Side-chain replacements in a nanobody against a PadR-family protein

The target was the transcription regulator PadR N-terminal domain-containing protein from Candidatus Bathyarchaeota.

Target sequence: MENKFVRQIRRRLVKNFLDTIFLSELKKNQPQSAYALMNLVHRKFGFLISAGTVYALLYSMERKELVKGEISENKRIYRLTKKGKETIDIILKTKEEILQYAKTVF

Starting nanobody, numbered sequentially: EVQLVESGGGLVQPGGSLRLSCAASGYTSGIDIRGWYRQAPGKGREFVAAILTGGGTYYADSVKGRFTISRDNSKNTVYLQMNSLRAEDTAVYYCAAETLGGGGRIYWGQGTQVTVSS

Folding the sequences together gives this model.
């Protein structure tokens, strides 16, 4: 059974990188609905994020021009914009540098 | 189920103002987002504004600074205050309610016509 402190750290990590997680998943498979993205977090990381958190993040990301929402079959679906694709590509390219920095923290 | 009823559309001159209302009834406790979309002839339905249950608001760039979304939870009603109206704001305006717990389903009102003309 996973230690409760480790589980809390994993939860904090996922929550603080949700925007990056959503960009990465959209790069792999788009378009996706808010519901599909919420379920992905549950399926992949084992906890459910609130509806409010998912919607706030996606609307904020759309305002930042990282994603574009559109209506399909009475659902709002999301795709990466050019800026969103460039952003996640940069993050993935610098991933090793980010991991080396994390090693210095603890 | 959620039912949405819009009101407040009409004909207005450029530079004028209108206030749209959208009353919700039925299972409203499951609504996560209330918003407004619009559709001009020959175009797709376009996002205008949204307000989240937690209070955050979001606007399309084309309406920022001119339109304000607000709500009155005691009446289950959202409003769209539209100021400094332009000809390009002419459209049918639809209010929307999004329910994440309902699989991301969006409920729509029937629409209200806004016409901005000299």
């Amino acid at each position: 059974m996973e230690n409760k402190f480790v589980r809390q750290i994993r939860r904090r990590l996922v929550k603080n990188f949700l925007d990056t997680i959503f960009l990465s998943e959209l790069k792999k498979n788009q378009p996706q609905s808010a519901y599909a993205l919420m379920n992905l977090v549950h399926r992949k990381f084992g906890f459910l994020i609130s509806a409010g958190t998912v919607y706030a993040l996606l609307y904020s990301m759309e305002r930042k021009e990282l994603v574009k929402g559109e209506i399909s079959e009475n659902k709002r679906i999301y795709r990466l914009t050019k800026k969103g694709k460039e952003t996640i590509d940069i993050i993935l390219k610098t991933k090793e540098e980010i991991l080396q920095y994390a090693k210095t923290v603890f | 189920e959620v039912q949405l009823v819009e009101s407040g559309g009409g004909l207005v001159q450029p530079g004028g103002s209108l206030r749209l209302s959208c009353a919700a009834s039925g299972y409203t406790s499951g609504i996560d987002i209330r918003g407004w979309y619009r559709q001009a002839p020959g175009k797709g339905r376009e996002f205008v504004a949204a307000i989240l249950t937690g209070g955050g608001t979001y606007y399309a760039d084309s309406v920022k600074g001119r339109f304000t979304i607000s709500r009155d939870n005691s009446k289950n009603t959202v409003y769209l205050q539209m100021n400094s109206l332009r000809a390009e704001d002419t459209a049918v305006y639809y209010c929307a309610a999004e329910t994440l717990g309902g699989g991301g389903r969006i409920y729509w009102g029937q629409g209200t016509q806004v016409t901005v003309s000299s």

Nothing was measured in a laboratory: structures were predicted, and each effect was judged from the modelled interface.

The first mutant carried I33L in CDR1, where the binder's Ile33 lay against target Tyr55 and Tyr59. The calculation favored it, and it became the running best. Leu33 touched the same tyrosines, while binder Leu52 shifted from target Ala56 to Gly52 and binder Ala50 left target Tyr59. Leucine's different branching may have adjusted the fit, though the contacts gave no clear explanation.

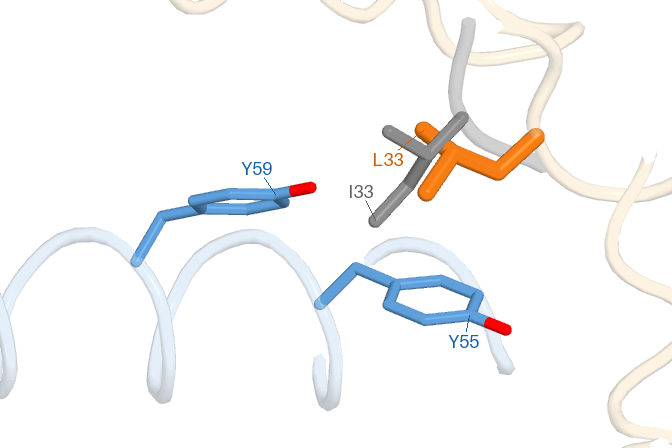
I33L beside target Tyr55 and Tyr59, with the old side chain gray, the new one orange and target residues blue. In every panel, a dashed line is a polar contact in that particular model; a bond that most other predictions lack is treated as absent in the text.

Next came L52K with R105S. Leu52 in CDR2 rested on target Gly52 and Tyr55, while Arg105 in CDR3 only grazed target Asn74. The pair was computed to be strongly unfavorable. No reliable binding arrangement emerged, perhaps because lysine brought a charge into a largely nonpolar contact.

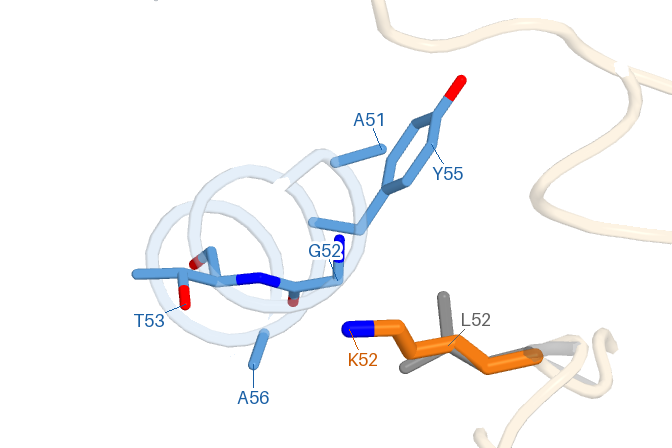
L52K overlaid on the earlier pose, near target Gly52, Tyr55 and Ala56.

The third mutant combined Y58F and L100Y. Tyr58 in CDR2 touched target Tyr59, and Leu100 in CDR3 nestled among target Ala34, Tyr35, Met38, Ala51, Val54 and Tyr55. It underperformed badly in silico, leaving the nanobody's placement uncertain. A rigid ring may have been too bulky for that hydrophobic pocket, although neither replacement was tested alone.

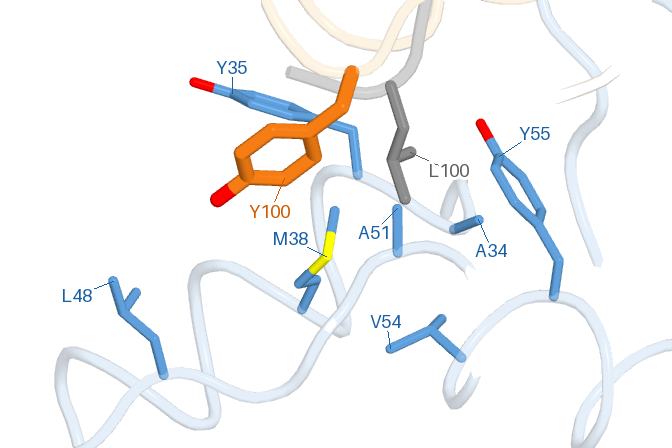
L100Y among target Tyr35, Met38, Val54 and Tyr55.

L33S and G104S altered the binder leucine lying against target Tyr55 and Tyr59 and a CDR3 glycine that skimmed target Tyr35, Asn74 and Lys75. The calculation heavily disfavored them and gave no dependable complex. Small, polar Ser33 may have covered the tyrosines poorly, or the loop may have needed glycine's flexibility.

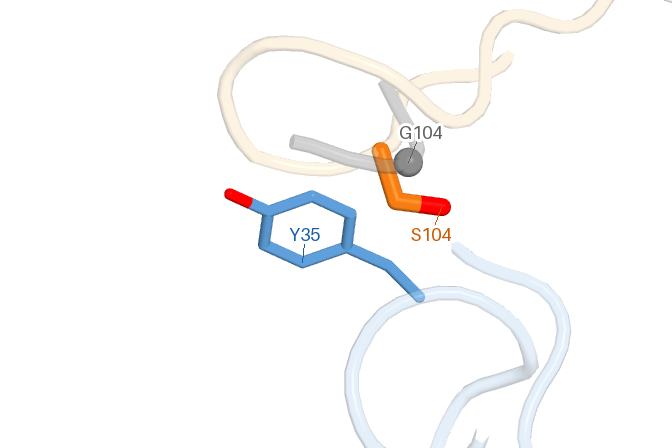
G104S beside target Tyr35.

Another mutant paired E98S with G103W in CDR3. Glu98 leaned on and hydrogen-bonded to target Tyr55, whereas Gly103 brushed target Tyr35 and Lys75. The computed effect was highly unfavorable, with no trustworthy pose. Serine's shorter reach and tryptophan's bulk were both plausible causes.

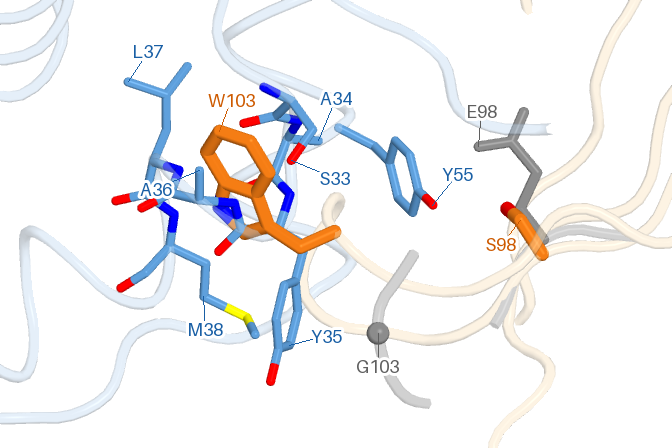
G103W and E98S overlaid on the earlier pose, near target Tyr35, Met38 and Tyr55.

L52Y and L100Y put tyrosines in place of the binder leucine on target Gly52 and Tyr55 and the one in the pocket around target Met38. This mutant greatly underperformed the running best in silico and could not be placed with confidence. Crowding at either site could have been responsible.

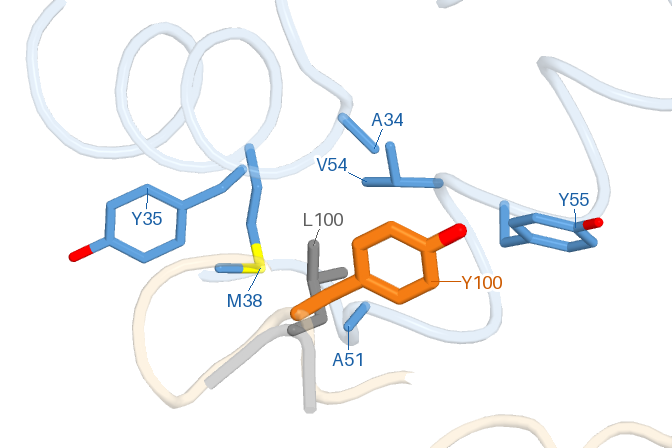
L100Y with target Ala34, Tyr35, Met38 and Ala51.

Y58N alone replaced the binder ring that met target Tyr59. It was strongly disfavored by the calculation, and no convincing complex remained. Being a single replacement, it suggested that position 58 needed a broad aromatic surface, which a small amide could not supply.

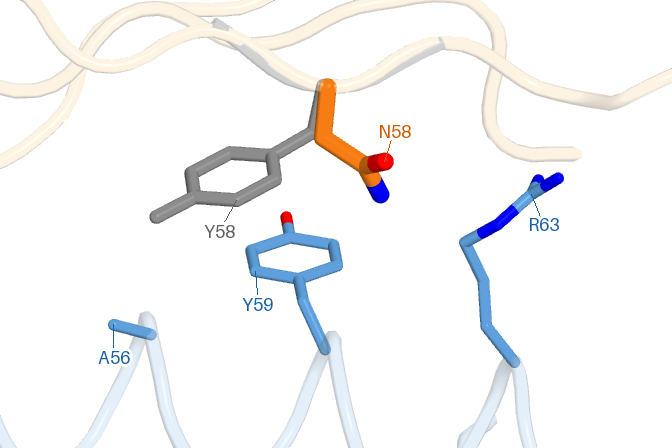
Y58N overlaid on the earlier pose, near target Ala56, Tyr59 and Arg63.

L52W was then joined by I106Y. Binder Leu52 sat on target Gly52 and Tyr55, while Ile106 in CDR3 lay along target Asn74 and Lys75, sharing a backbone hydrogen bond with Asn74. The combination was computed to be very unfavorable. Its pose was unresolved, possibly because one or both rings held the surfaces apart.

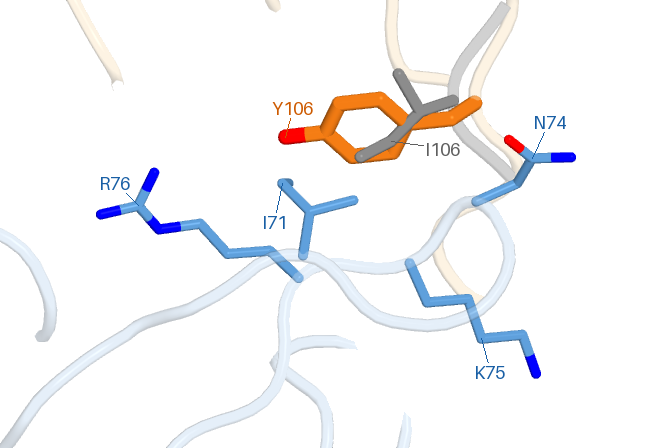
I106Y overlaid on the earlier pose, near target Ile71, Asn74, Lys75 and Arg76.

G103K and I106L changed the binder glycine near target Tyr35 and Lys75 and the isoleucine along target Asn74 and Lys75. The calculation was essentially indifferent, so neither was kept. Lys103 rested on target Tyr35, and Leu106 preserved the old contacts and backbone bond while reaching target Ile71. Losses elsewhere may have offset these gains, including binder Asp61's salt bridge to target Arg63 and binder Leu100's contact with target Val54.

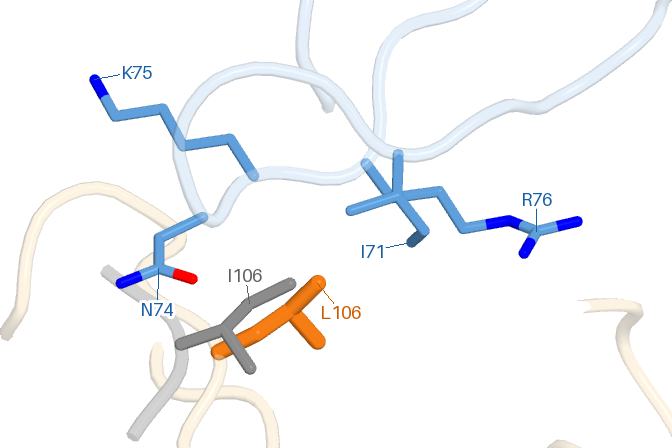
I106L with target Ile71, Asn74, Lys75 and Arg76.

The tenth mutant, L33I with I106N, restored isoleucine against target Tyr55 and Tyr59 and removed it from beside target Asn74 and Lys75. In silico it underperformed by a wide margin, with no credible pose. Because Ile33 had been tolerated in the starting design, lost nonpolar packing at position 106 seemed the likelier cause.

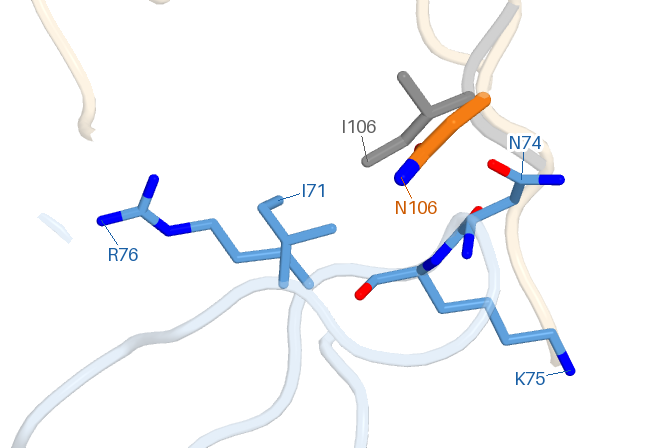
I106N overlaid on the earlier pose, near target Asn74 and Lys75.

D32N removed the charge from a CDR1 residue touching target Ala51 and Tyr55. It was computed to be about neutral and was not carried forward. Asn32 kept both contacts, suggesting that the charge mattered little. Hydrogen bonds appeared from binder Glu98 to target Tyr59 and from the binder's Gly103 backbone to target Lys75, without evident benefit.

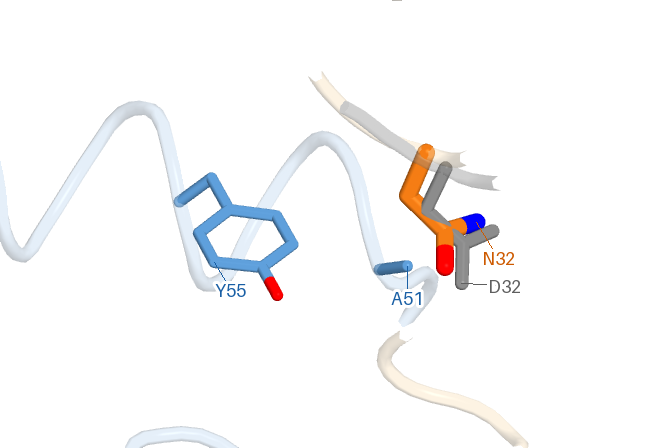
D32N beside target Ala51 and Tyr55.

L52F and I106T revisited the binder leucine on target Gly52 and Tyr55 and the isoleucine along target Asn74 and Lys75. The calculation sharply disfavored the pair and found no reliable placement. As with the other rings at position 52, phenylalanine may have lacked room, but threonine also offered less nonpolar surface at 106.

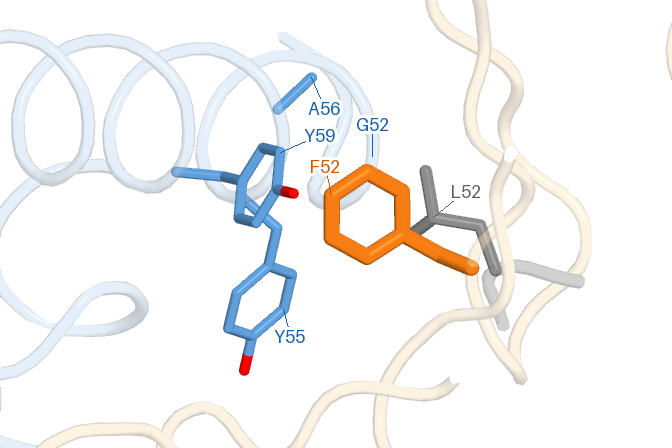
L52F with target Gly52, Tyr55, Ala56 and Tyr59.

Y58F returned alongside L100M, changing the binder ring on target Tyr59 and the leucine in the pocket around target Met38. This mutant outperformed the running best in silico and took its place. Phe58 touched target Ala56 as well as Tyr59, Met100 kept all of leucine's pocket partners, and binder Glu98 gained a hydrogen bond to target Tyr59. Flexible methionine may have fitted where tyrosine could not, though the gain belonged to the pair.

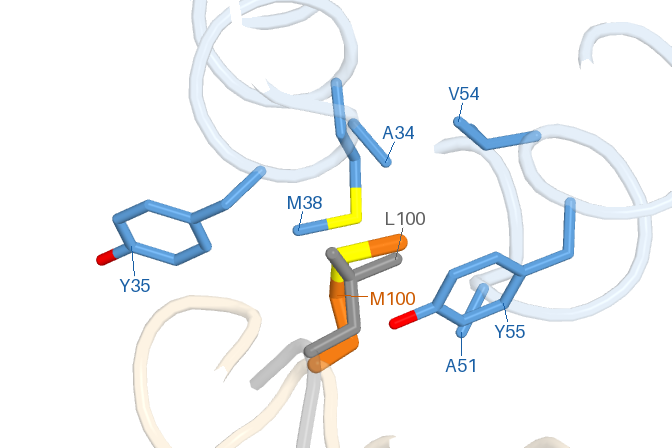
L100M among target Ala34, Tyr35, Met38, Ala51, Val54 and Tyr55.

R34M in CDR1 and G102R in CDR3 replaced residues with no consistent target contact. Together they were computed to be favorable, and both entered the running best. Neither new side chain engaged the target steadily, and binder Ile106 lost a contact with target Arg76, so the contacts did not explain the improvement.

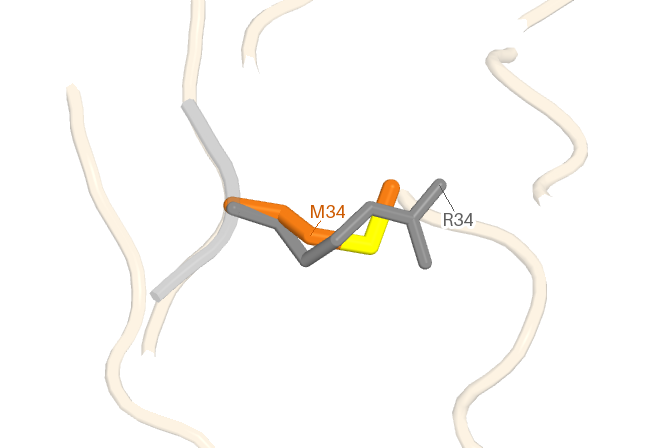
R34M, with no target residue near enough to draw.

L33I and F58Y restored starting residues where binder Leu33 touched target Tyr55 and Tyr59, and binder Phe58 now met target Ala56, Tyr59 and Ser60. The mutant performed about equally in silico, leaving the running best unchanged. Ile33 kept both tyrosines, Tyr58 lost only Ala56, and binder Glu98 and Ile106 picked up target Arg76. In this background, the finer choices at 33 and 58 apparently mattered little, or their effects cancelled.

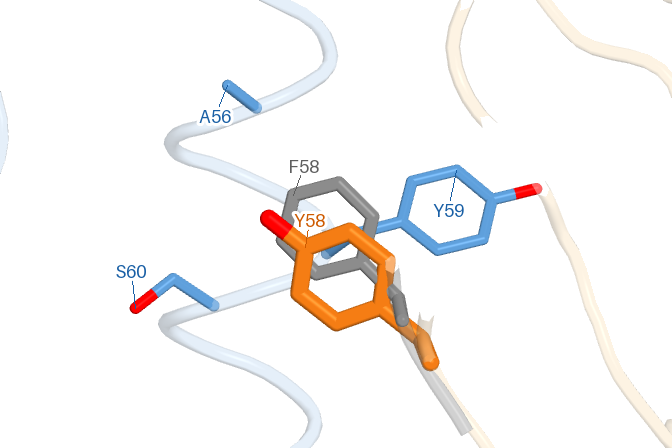
F58Y beside target Ala56, Tyr59 and Ser60.

L52T came with T99D. Binder Leu52 by now rested on target Ala56, and Thr99 in CDR3 lightly touched target Tyr55. The calculation disfavored this mutant. Thr52 only skimmed target Gly52 and Tyr55, and Asp99 made no lasting contact. Binder Phe58 reached target Tyr55, but binder Asp32 left it, and binder Glu98 lost its hydrogen bond to target Tyr59. The shorter side chain or the added charge may have loosened the fit.

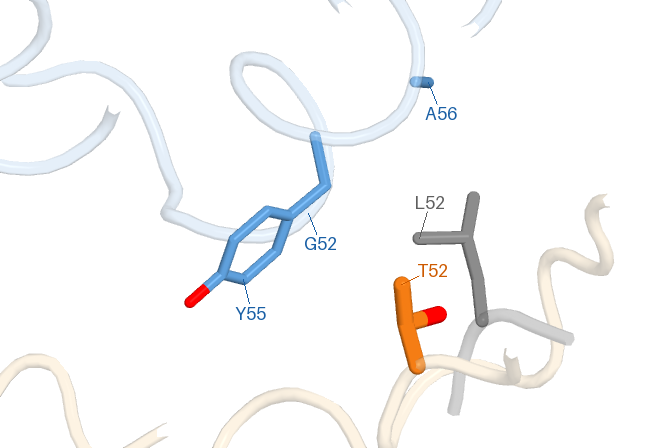
L52T near target Gly52, Tyr55 and Ala56.

The best design overall carried I33L, R34M, Y58F, L100M and G102R. It far outperformed the starting nanobody in silico, and its interface was predicted with confidence.

Final sequence: EVQLVESGGGLVQPGGSLRLSCAASGYTSGIDLMGWYRQAPGKGREFVAAILTGGGTFYADSVKGRFTISRDNSKNTVYLQMNSLRAEDTAVYYCAAETMGRGGRIYWGQGTQVTVSS

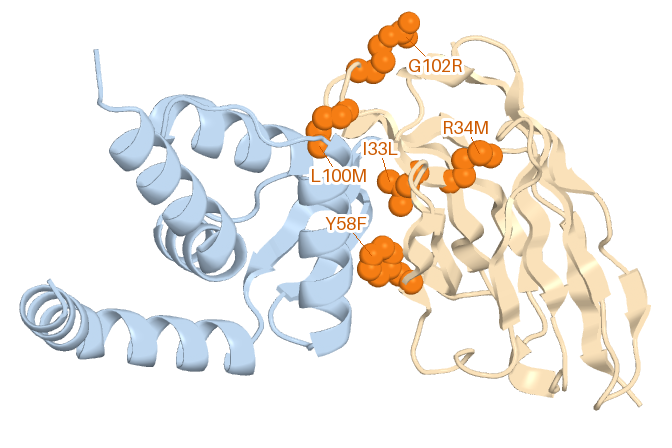
The final complex, with the target pale blue, the binder pale orange and side chains differing from the start as orange spheres.

The predictions favored a binder that covered the target helix bearing Tyr55, Ala56 and Tyr59, using leucine or isoleucine at 33, leucine at 52 and phenylalanine or tyrosine at 58. The neighboring hydrophobic pocket suited a nonpolar, nonaromatic residue at binder position 100, methionine in the best design. At binder position 106, isoleucine or leucine lay along target Asn74 and Lys75 and kept a backbone hydrogen bond. Binder Glu98 and framework Tyr37 hydrogen-bonded to target Tyr59, and framework Trp108 to target Asn74, although the framework was never varied. Binder Met34 and Arg102 were favored together for reasons that remained unclear.

The clearest thing to avoid was trading the ring at 58 for asparagine. The predictions also disfavored mutants with rings at 52, 100, 103 or 106, lysine or threonine at 52, or small polar residues at 33, 98 or 106, but those warnings came from paired replacements and were less certain for any one position.